Designing a nanobody against a bacterial virulence factor domain-containing protein

The site on this bacterial virulence factor domain-containing protein posed a mixed chemical problem. Its helices carried acidic side chains, its strands carried arginines, and both also presented glutamines and aromatic rings. Covering such a surface strips water from polar groups, a cost that a binder has to repay with interactions of its own.

Target sequence: MGSPSSAGARATASSSPRSPGSRSEGSRSPELTVISWRDIPAQVVGGSGRSATRVQLSERFQEAIDAAAMKAGLHGTDGYLGEWRRAALACGDDLAVAVSAEAERIEQTMTDDDLARLARAGGRENA

Starting nanobody sequence: QVQLVESGGGVVQPGRSLRLSCAASGFTFGFYDMGWYRQAPGKQRELVAYIVPRSSYTRYADSVKGRFTISRDNSKNTMYLQMNSLKPEDTAVYYCARKLPGDDEFDYWGQGTQVTVSS

The two are predicted to dock like this:
């Protein structure tokens, strides 16, 4: 747990697990998932199904998402719901610890100024 | 304990209006996306309307756009569905449901309220 910036931010792209038997075969390492609206994070999840560990980020993130969606003009369209993204990150074996640590890292590193900038950019990081 | 209680259903003639309410308790209502679903006899449950926590974004099934309006009052922990210009095909049990933003599925459902539109 030494490196705060080494949260293992290796997002897995849209899966291409077309290889037969490559799904959960030989589970590599545990993963957590960051759920975001465009580039604004909303929650961190470890595991799957009804036993998943979840940490919802604080209200300022949802406020930023709402502002970003309004800026992007996504009222009344499937466009808003279609912008949710999931990014997997490798993590240690204790999912509850890993999820809490990643949520705390996000809370500490994304400032209100960062969120305001993202909101004005419609939730897109490349500005 | 989480509760979602629908009210406002009834029997009405085509062309009339109804307003449904969903009273929420036992959780922080303002954190949740909320939705109205309906299920007609012999049909699968379908999403009718959806609203984000701060009301800045809504979504409707195509069949109800322009006729139904979803809204919420977070200070009263209540979601609403204003249903105008009702048609016989709107006949269904209407359910409210909650979902954490970004989750794939709604995780809690009310018991539903019956809406019947018939001459």
């Amino acid at each position: 747990m030494g490196s705060p910036s080494s949260a293992g931010a290796r997002a897995t792209a849209s899966s291409s697990p077309r290889s037969p038997g490559s799904r959960s075969e030989g589970s590599r390492s545990p993963e957590l998932t960051v759920i975001s609206w465009r580039d604004i994070p909303a929650q961190v999840v470890g595991g799957s199904g009804r036993s998943a560990t979840r940490v919802q980020l604080s209200e300022r993130f949802q406020e930023a998402i709402d502002a970003a969606a309004m800026k992007a003009g996504l009222h009344g369209t499937d466009g808003y719901l279609g912008e949710w993204r999931r990014a997997a990150l490798a993590c240690g074996d204790d999912l509850a610890v890993a999820v809490s640590a990643e949520a705390e890292r996000i809370e500490q590193t994304m400032t209100d100024d960062d969120l305001a900038r993202l909101a004005r950019a419609g939730g897109r990081e490349n500005a | 304990q989480v509760q979602l209680v629908e009210s406002g259903g009834g029997v009405v003639q085509p062309g009339r209006s109804l307003r449904l309410s969903c009273a929420a308790s036992g959780f922080t209502f303002g954190f949740y996306d909320m939705g109205w679903y309906r299920q007609a006899p012999g049909k699968q449950r379908e999403l009718v309307a959806y609203i984000v926590p701060r009301s800045s974004y809504t979504r409707y099934a195509d069949s109800v756009k322009g006729r139904f309006t979803i809204s919420r009052d977070n200070s009263k922990n209540t979601m609403y569905l204003q249903m105008n210009s009702l048609k016989p095909e709107d006949t269904a049990v209407y359910y409210c449901a909650r979902k954490l933003p970004g989750d794939d599925e709604f995780d809690y459902w009310g018991q539903g309220t019956q809406v019947t539109v018939s001459s």

All structures were generated by modelling and all binding effects were predicted from them; nothing was measured. Residues are numbered sequentially along each chain, not by an antibody scheme.

In the starting model, the binder's CDR2 lay against the helices, its Arg54 pairing with target Glu59, Glu63 and Asp66. CDR1 and CDR3 met the strands, with binder Phe31 against target Gln56 and binder Asp103 paired with the target's own Arg54. Each round mutated the baseline, meaning the best design up to that point.

Round 1. Leu100Tyr improved predicted target engagement relative to the starting design. In CDR3, leucine had only grazed target Gln43 and Gln56, whereas tyrosine packed against both and against target Arg54, with a shift in pose. A broad ring with a polar tip probably suited these long, polar strand residues better than a branched hydrocarbon did. Tyr100 entered the baseline.

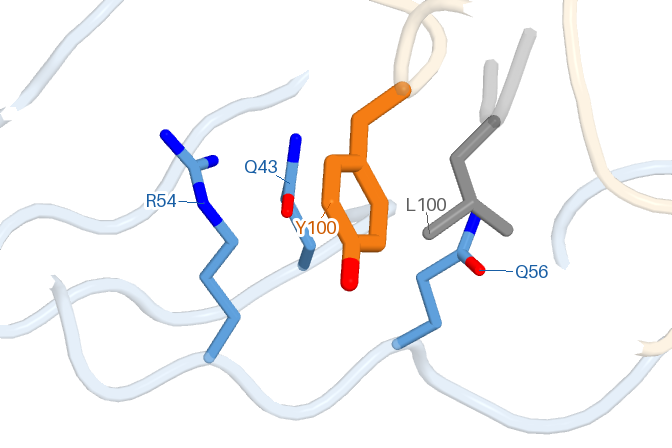
Leu100Tyr, with the old side chain in gray, the new one in orange, and target Gln43, Arg54 and Gln56 in blue. Dashes in these pictures mark polar contacts in a single prediction; the discussion ignores those that don't recur across predictions.

Round 2. Arg54Lys/Phe106Met, compared with the baseline, was predicted to preserve affinity. Binder Arg54 had been salt-bridged to target Asp66; in a shifted pose, lysine still touched that residue but paired with target Glu59 and Glu63. The acidic helix seemed able to accommodate either cation. Position 106 in CDR3 made no consistent contact before or after, and neither mutation was kept.

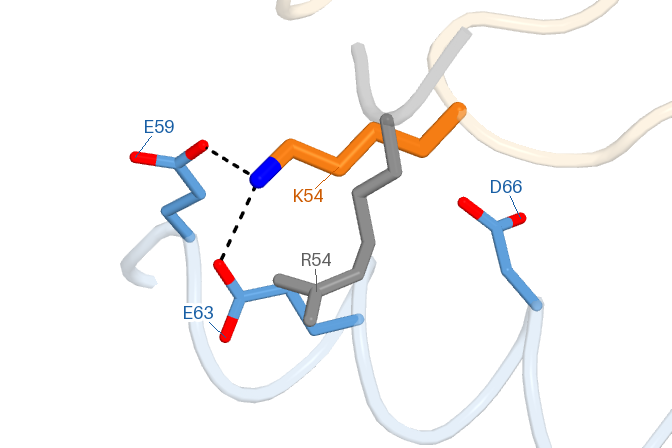
Arg54Lys beside target Glu59, Glu63 and Asp66.

Round 3. The expected effect of Tyr100Gln/Phe106Leu on affinity was severely detrimental. Tyr100 had rested on target Gln43, Arg54 and Gln56, but the mutant could not be placed reliably, leaving no new contacts to interpret. Loss of the tyrosine ring was a plausible cause, although the change at 106 could have contributed. The baseline stood.

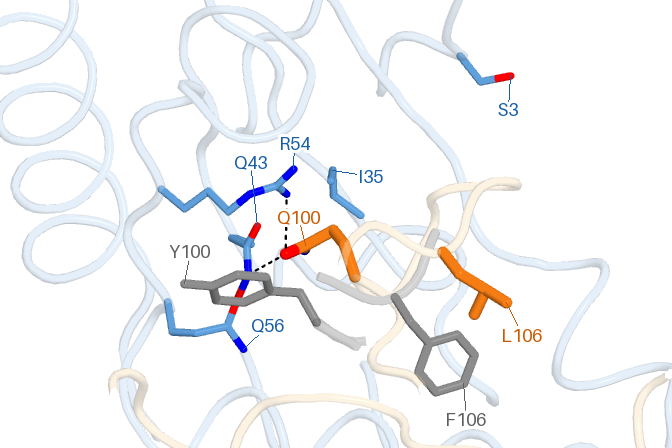
Tyr100Gln/Phe106Leu with target Ile35, Gln43, Arg54 and Gln56.

Round 4. Arg54Thr weakened modelled binding. Threonine still lay against target Asp66 but could not form arginine's salt bridge, and as the pose moved, binder Tyr100 lost its packing against target Gln56. Together with the lysine variant, this suggested that a long, positively charged side chain mattered opposite the acidic helix. Arginine was retained.

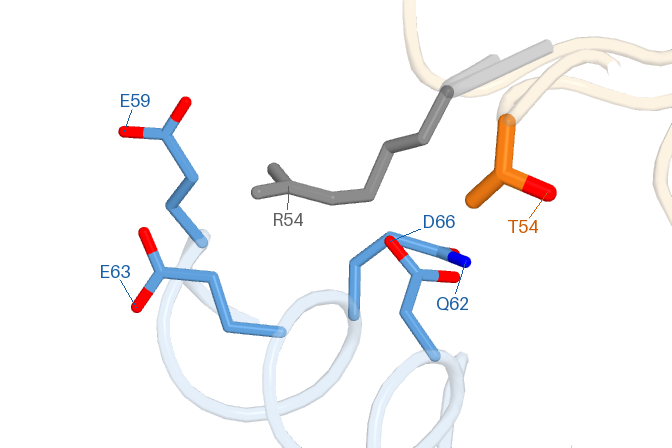
Arg54Thr facing target Glu59, Gln62, Glu63 and Asp66.

Round 5. Asp104Glu, within CDR3, had a neutral influence on predicted binding. The pose changed, but either acid only brushed target Arg86, so the extra methylene apparently bought no useful reach. Asp104 stayed.

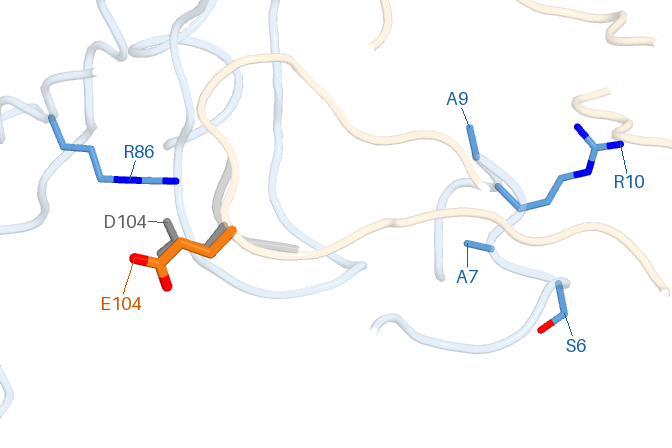
Asp104Glu near target Ser6, Ala7, Ala9, Arg10 and Arg86.

Round 6. Tyr50Arg/Pro101Ala reduced computed target engagement relative to the baseline. Binder position 50 remained in marginal contact with target Leu81, and Ala101 kept proline's backbone hydrogen bond to target Gln43 and its packing against Trp84. The binder shifted, however, and its Tyr100 no longer packed against target Gln43 or Gln56. Proline's rigidity may have helped position that neighbour, but the two mutations were not tested separately. Both were discarded.

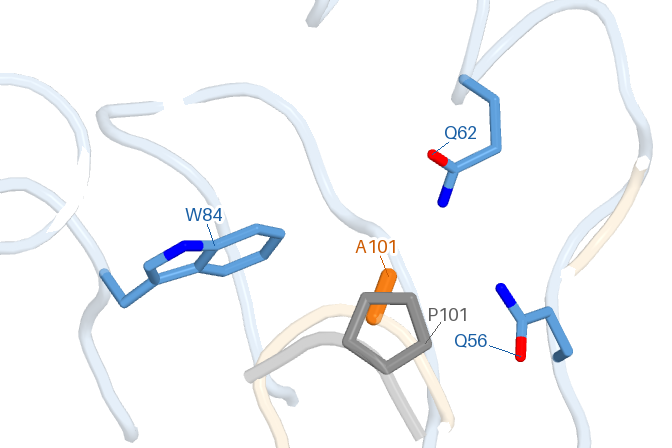
Pro101Ala with target Gln56, Gln62 and Trp84.

Round 7. Gly30Arg was predicted to enhance affinity over the baseline. Glycine had made no lasting contact from this CDR1 position, while arginine formed a salt bridge with target Glu59. Binder Tyr32 also gained packing against target Gln56. The long cation probably helped by giving CDR1 an ionic hold on the acidic helix, and it was carried forward.

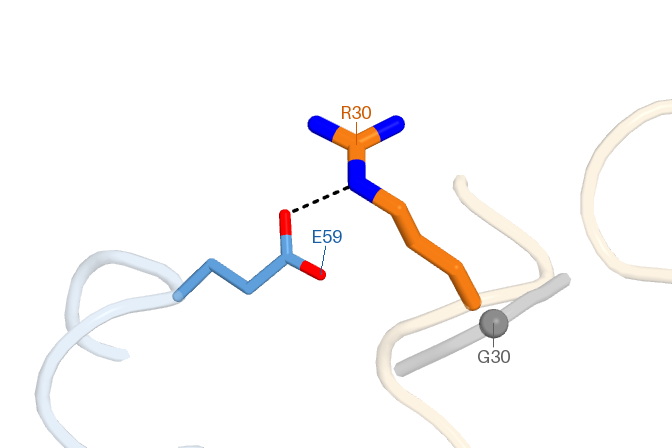
Gly30Arg and target Glu59.

Round 8. The computed effect of Phe31Arg on affinity was beneficial. Arginine preserved phenylalanine's packing against target Gln56 and Glu59 and its backbone hydrogen bond to Gln56. It added a bond to the backbone of target Leu57 and bonded to target Gln62 through its side chain instead of its backbone. Binder Arg30 gained contacts with target Glu59 and Gln62, while binder Tyr32 loosened from target Gln56 and binder Arg54 from Glu63. Arginine apparently supplied both a packing surface and hydrogen-bond donors that the ring lacked, and it joined the baseline.

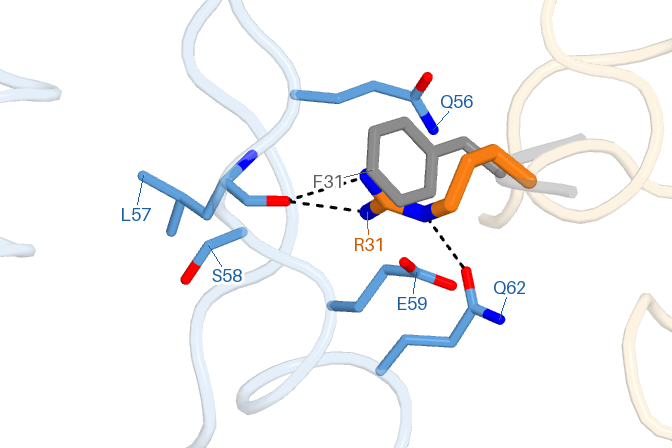
Phe31Arg among target Gln56, Leu57, Ser58, Glu59 and Gln62.

Round 9. Tyr32Thr weakened predicted binding. Tyrosine had only skimmed target Gln56, and threonine made no stable contact. In the altered pose, binder Arg30 lost packing against target Glu59, and both CDR1 arginines lost hydrogen bonds to target Gln62, although binder Asp103 gained a salt bridge to target Arg86. The ring may therefore have acted indirectly, by supporting the loop. Tyr32 was kept.

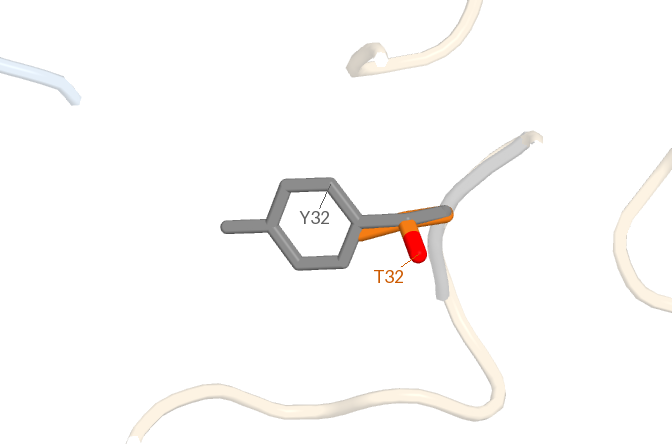
Tyr32Thr, with the old binder laid onto the new pose and no target residue near enough to draw.

Round 10. Tyr100Phe, within CDR3, was predicted to disfavor binding. The ring still met target Arg54 and Gln56, but packing against Gln43 disappeared and the pose shifted. Since only a hydroxyl had been removed, tyrosine's advantage seemed to involve its polar tip as well as its ring, though no hydrogen bond from it was identified. Tyrosine remained.

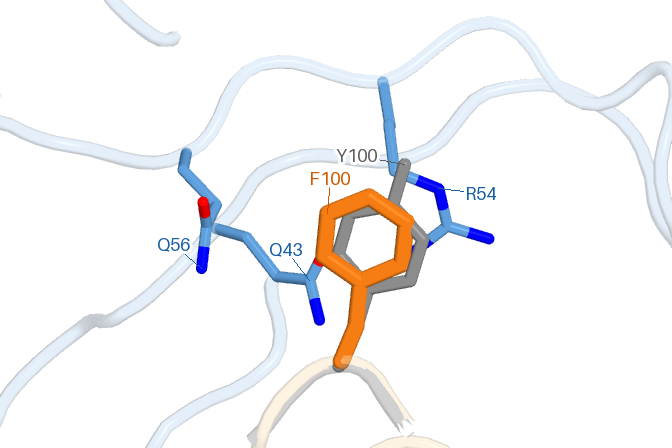
Tyr100Phe with target Gln43, Arg54 and Gln56, the old binder superposed on the new pose.

Round 11. Asp103Leu sharply reduced modelled target engagement. Aspartate had hydrogen-bonded to target Gln43 and formed a salt bridge with target Arg54; leucine, in a shifted pose, merely packed against target Ile35 and Arg54. Hydrophobic contact was apparently a poor substitute for a carboxylate that satisfied two polar partners. The mutation was rejected.

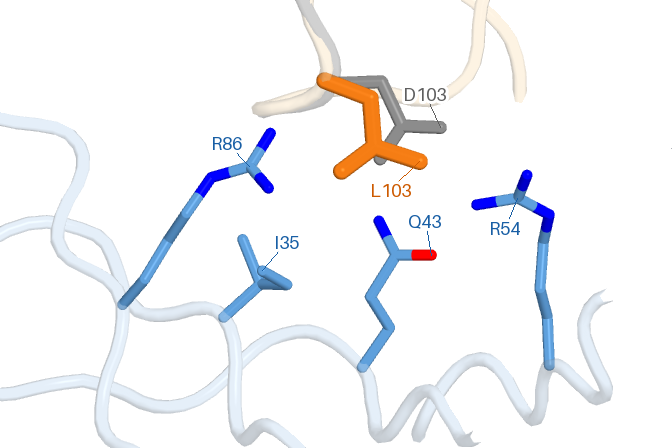
Asp103Leu with target Ile35, Gln43, Arg54 and Arg86.

Round 12. Arg31Ser, compared with the baseline, was predicted to reduce affinity greatly. Only the backbone hydrogen bond to target Gln56 survived. Serine was presumably too short to reproduce the packing against target Gln56 and Glu59 or the bonds to Leu57 and Gln62, and binder Arg30 also lost its backbone bond to Gln62. Arg31 stayed.

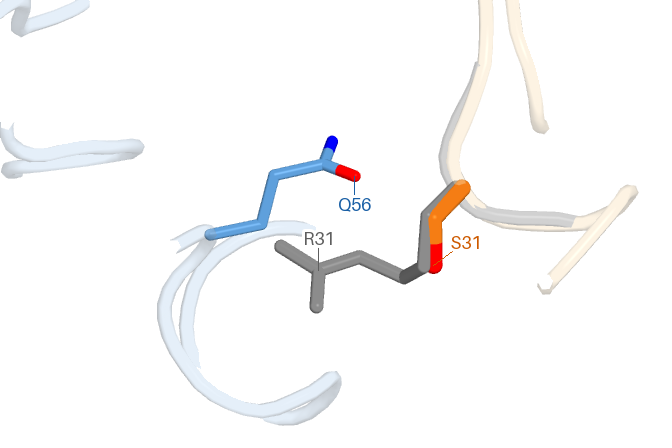
Arg31Ser beside target Gln56, with the old binder overlaid on the new pose.

Round 13. The expected effect of Arg31Lys on affinity was detrimental. Lysine kept the charge yet lost the same contacts as serine, which suggested that arginine's flat guanidinium group, with its several donors, offered more than charge alone. The contacts did not explain why lysine cost less than serine. The baseline was unchanged.

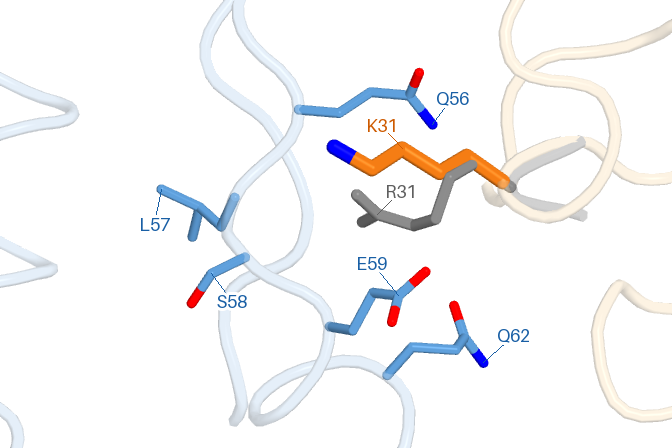
Arg31Lys among target Gln56, Leu57, Ser58, Glu59 and Gln62.

Round 14. Glu105Phe had no appreciable effect on predicted binding. Glutamate had lacked a consistent partner, whereas phenylalanine reached from CDR3 to target Gly49 and Arg50. Meanwhile, binder Arg30 lost its packing against target Glu59 and its backbone bond to Gln62. The gains and losses may have cancelled, and the mutation was not adopted.

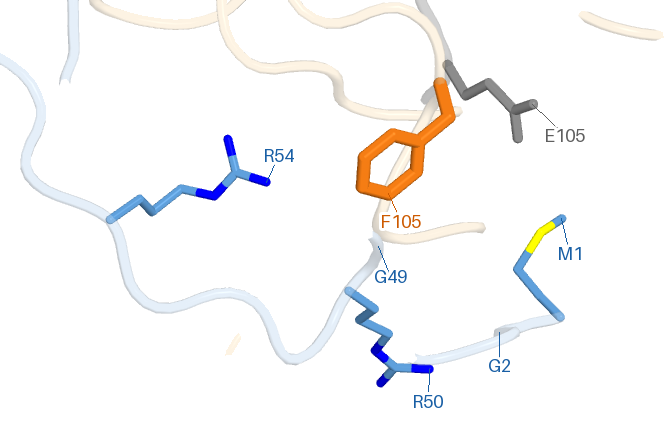
Glu105Phe near target Met1, Gly2, Gly49, Arg50 and Arg54.

Round 15. Val52Thr/Ser56Ile, within CDR2, was predicted to favor binding. Thr52 settled against target Tyr80, which valine had scarcely reached. Ile56 gave up a backbone hydrogen bond to target His75 but kept the one to Gly76, and extended its packing from His75 to target Asp66 and Tyr80. Binder Arg54 moved its packing from target Asp66 to Glu63, and both CDR1 arginines lost their bonds to target Gln62. Fuller coverage of the Tyr80 ring probably outweighed the losses, though neither mutation could be credited alone. Both were kept.

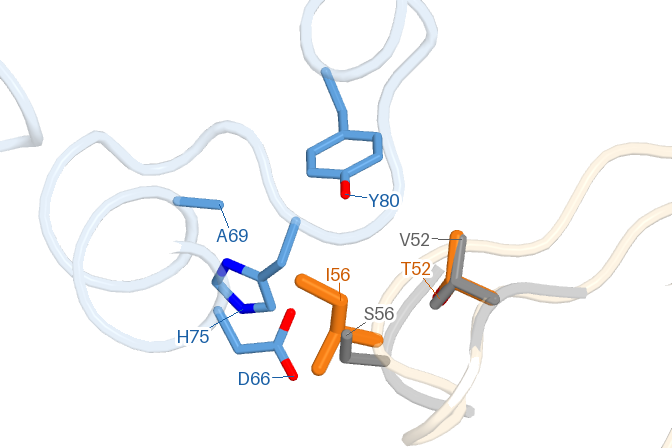
Val52Thr/Ser56Ile with target Asp66, Ala69, His75 and Tyr80.

The best design overall was Gly30Arg/Phe31Arg/Val52Thr/Ser56Ile/Leu100Tyr. Its predicted binding was far better than that of the starting nanobody, and its interface was modelled with confidence.

Final sequence: QVQLVESGGGVVQPGRSLRLSCAASGFTFRRYDMGWYRQAPGKQRELVAYITPRSIYTRYADSVKGRFTISRDNSKNTMYLQMNSLKPEDTAVYYCARKYPGDDEFDYWGQGTQVTVSS

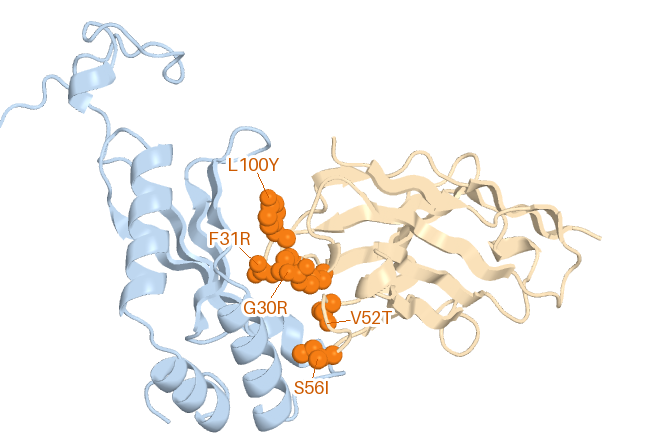
The whole final complex, with the target in pale blue, the binder in pale orange, and side chains that differ from the start as orange spheres.

Around the acidic helix, the predictions favored cations on the binder: arginine at 30 to pair with target Glu59, arginine specifically at 31 to pack and reach the target backbone, and arginine or perhaps lysine at 54. Around target Tyr80 they favored close packing by binder Thr52 and Ile56 together, alongside the unchanged Tyr57. On the strands they favored tyrosine at binder position 100 and aspartate at 103, both engaging target Gln43 and Arg54. The substitutions tried at binder positions 104 and 105 made little difference. The changes to avoid in the binder were replacing Arg31 or Tyr100, even conservatively, removing the charge at 54 or 103, shrinking Tyr32 despite its slight contact, and the Tyr50Arg/Pro101Ala pair.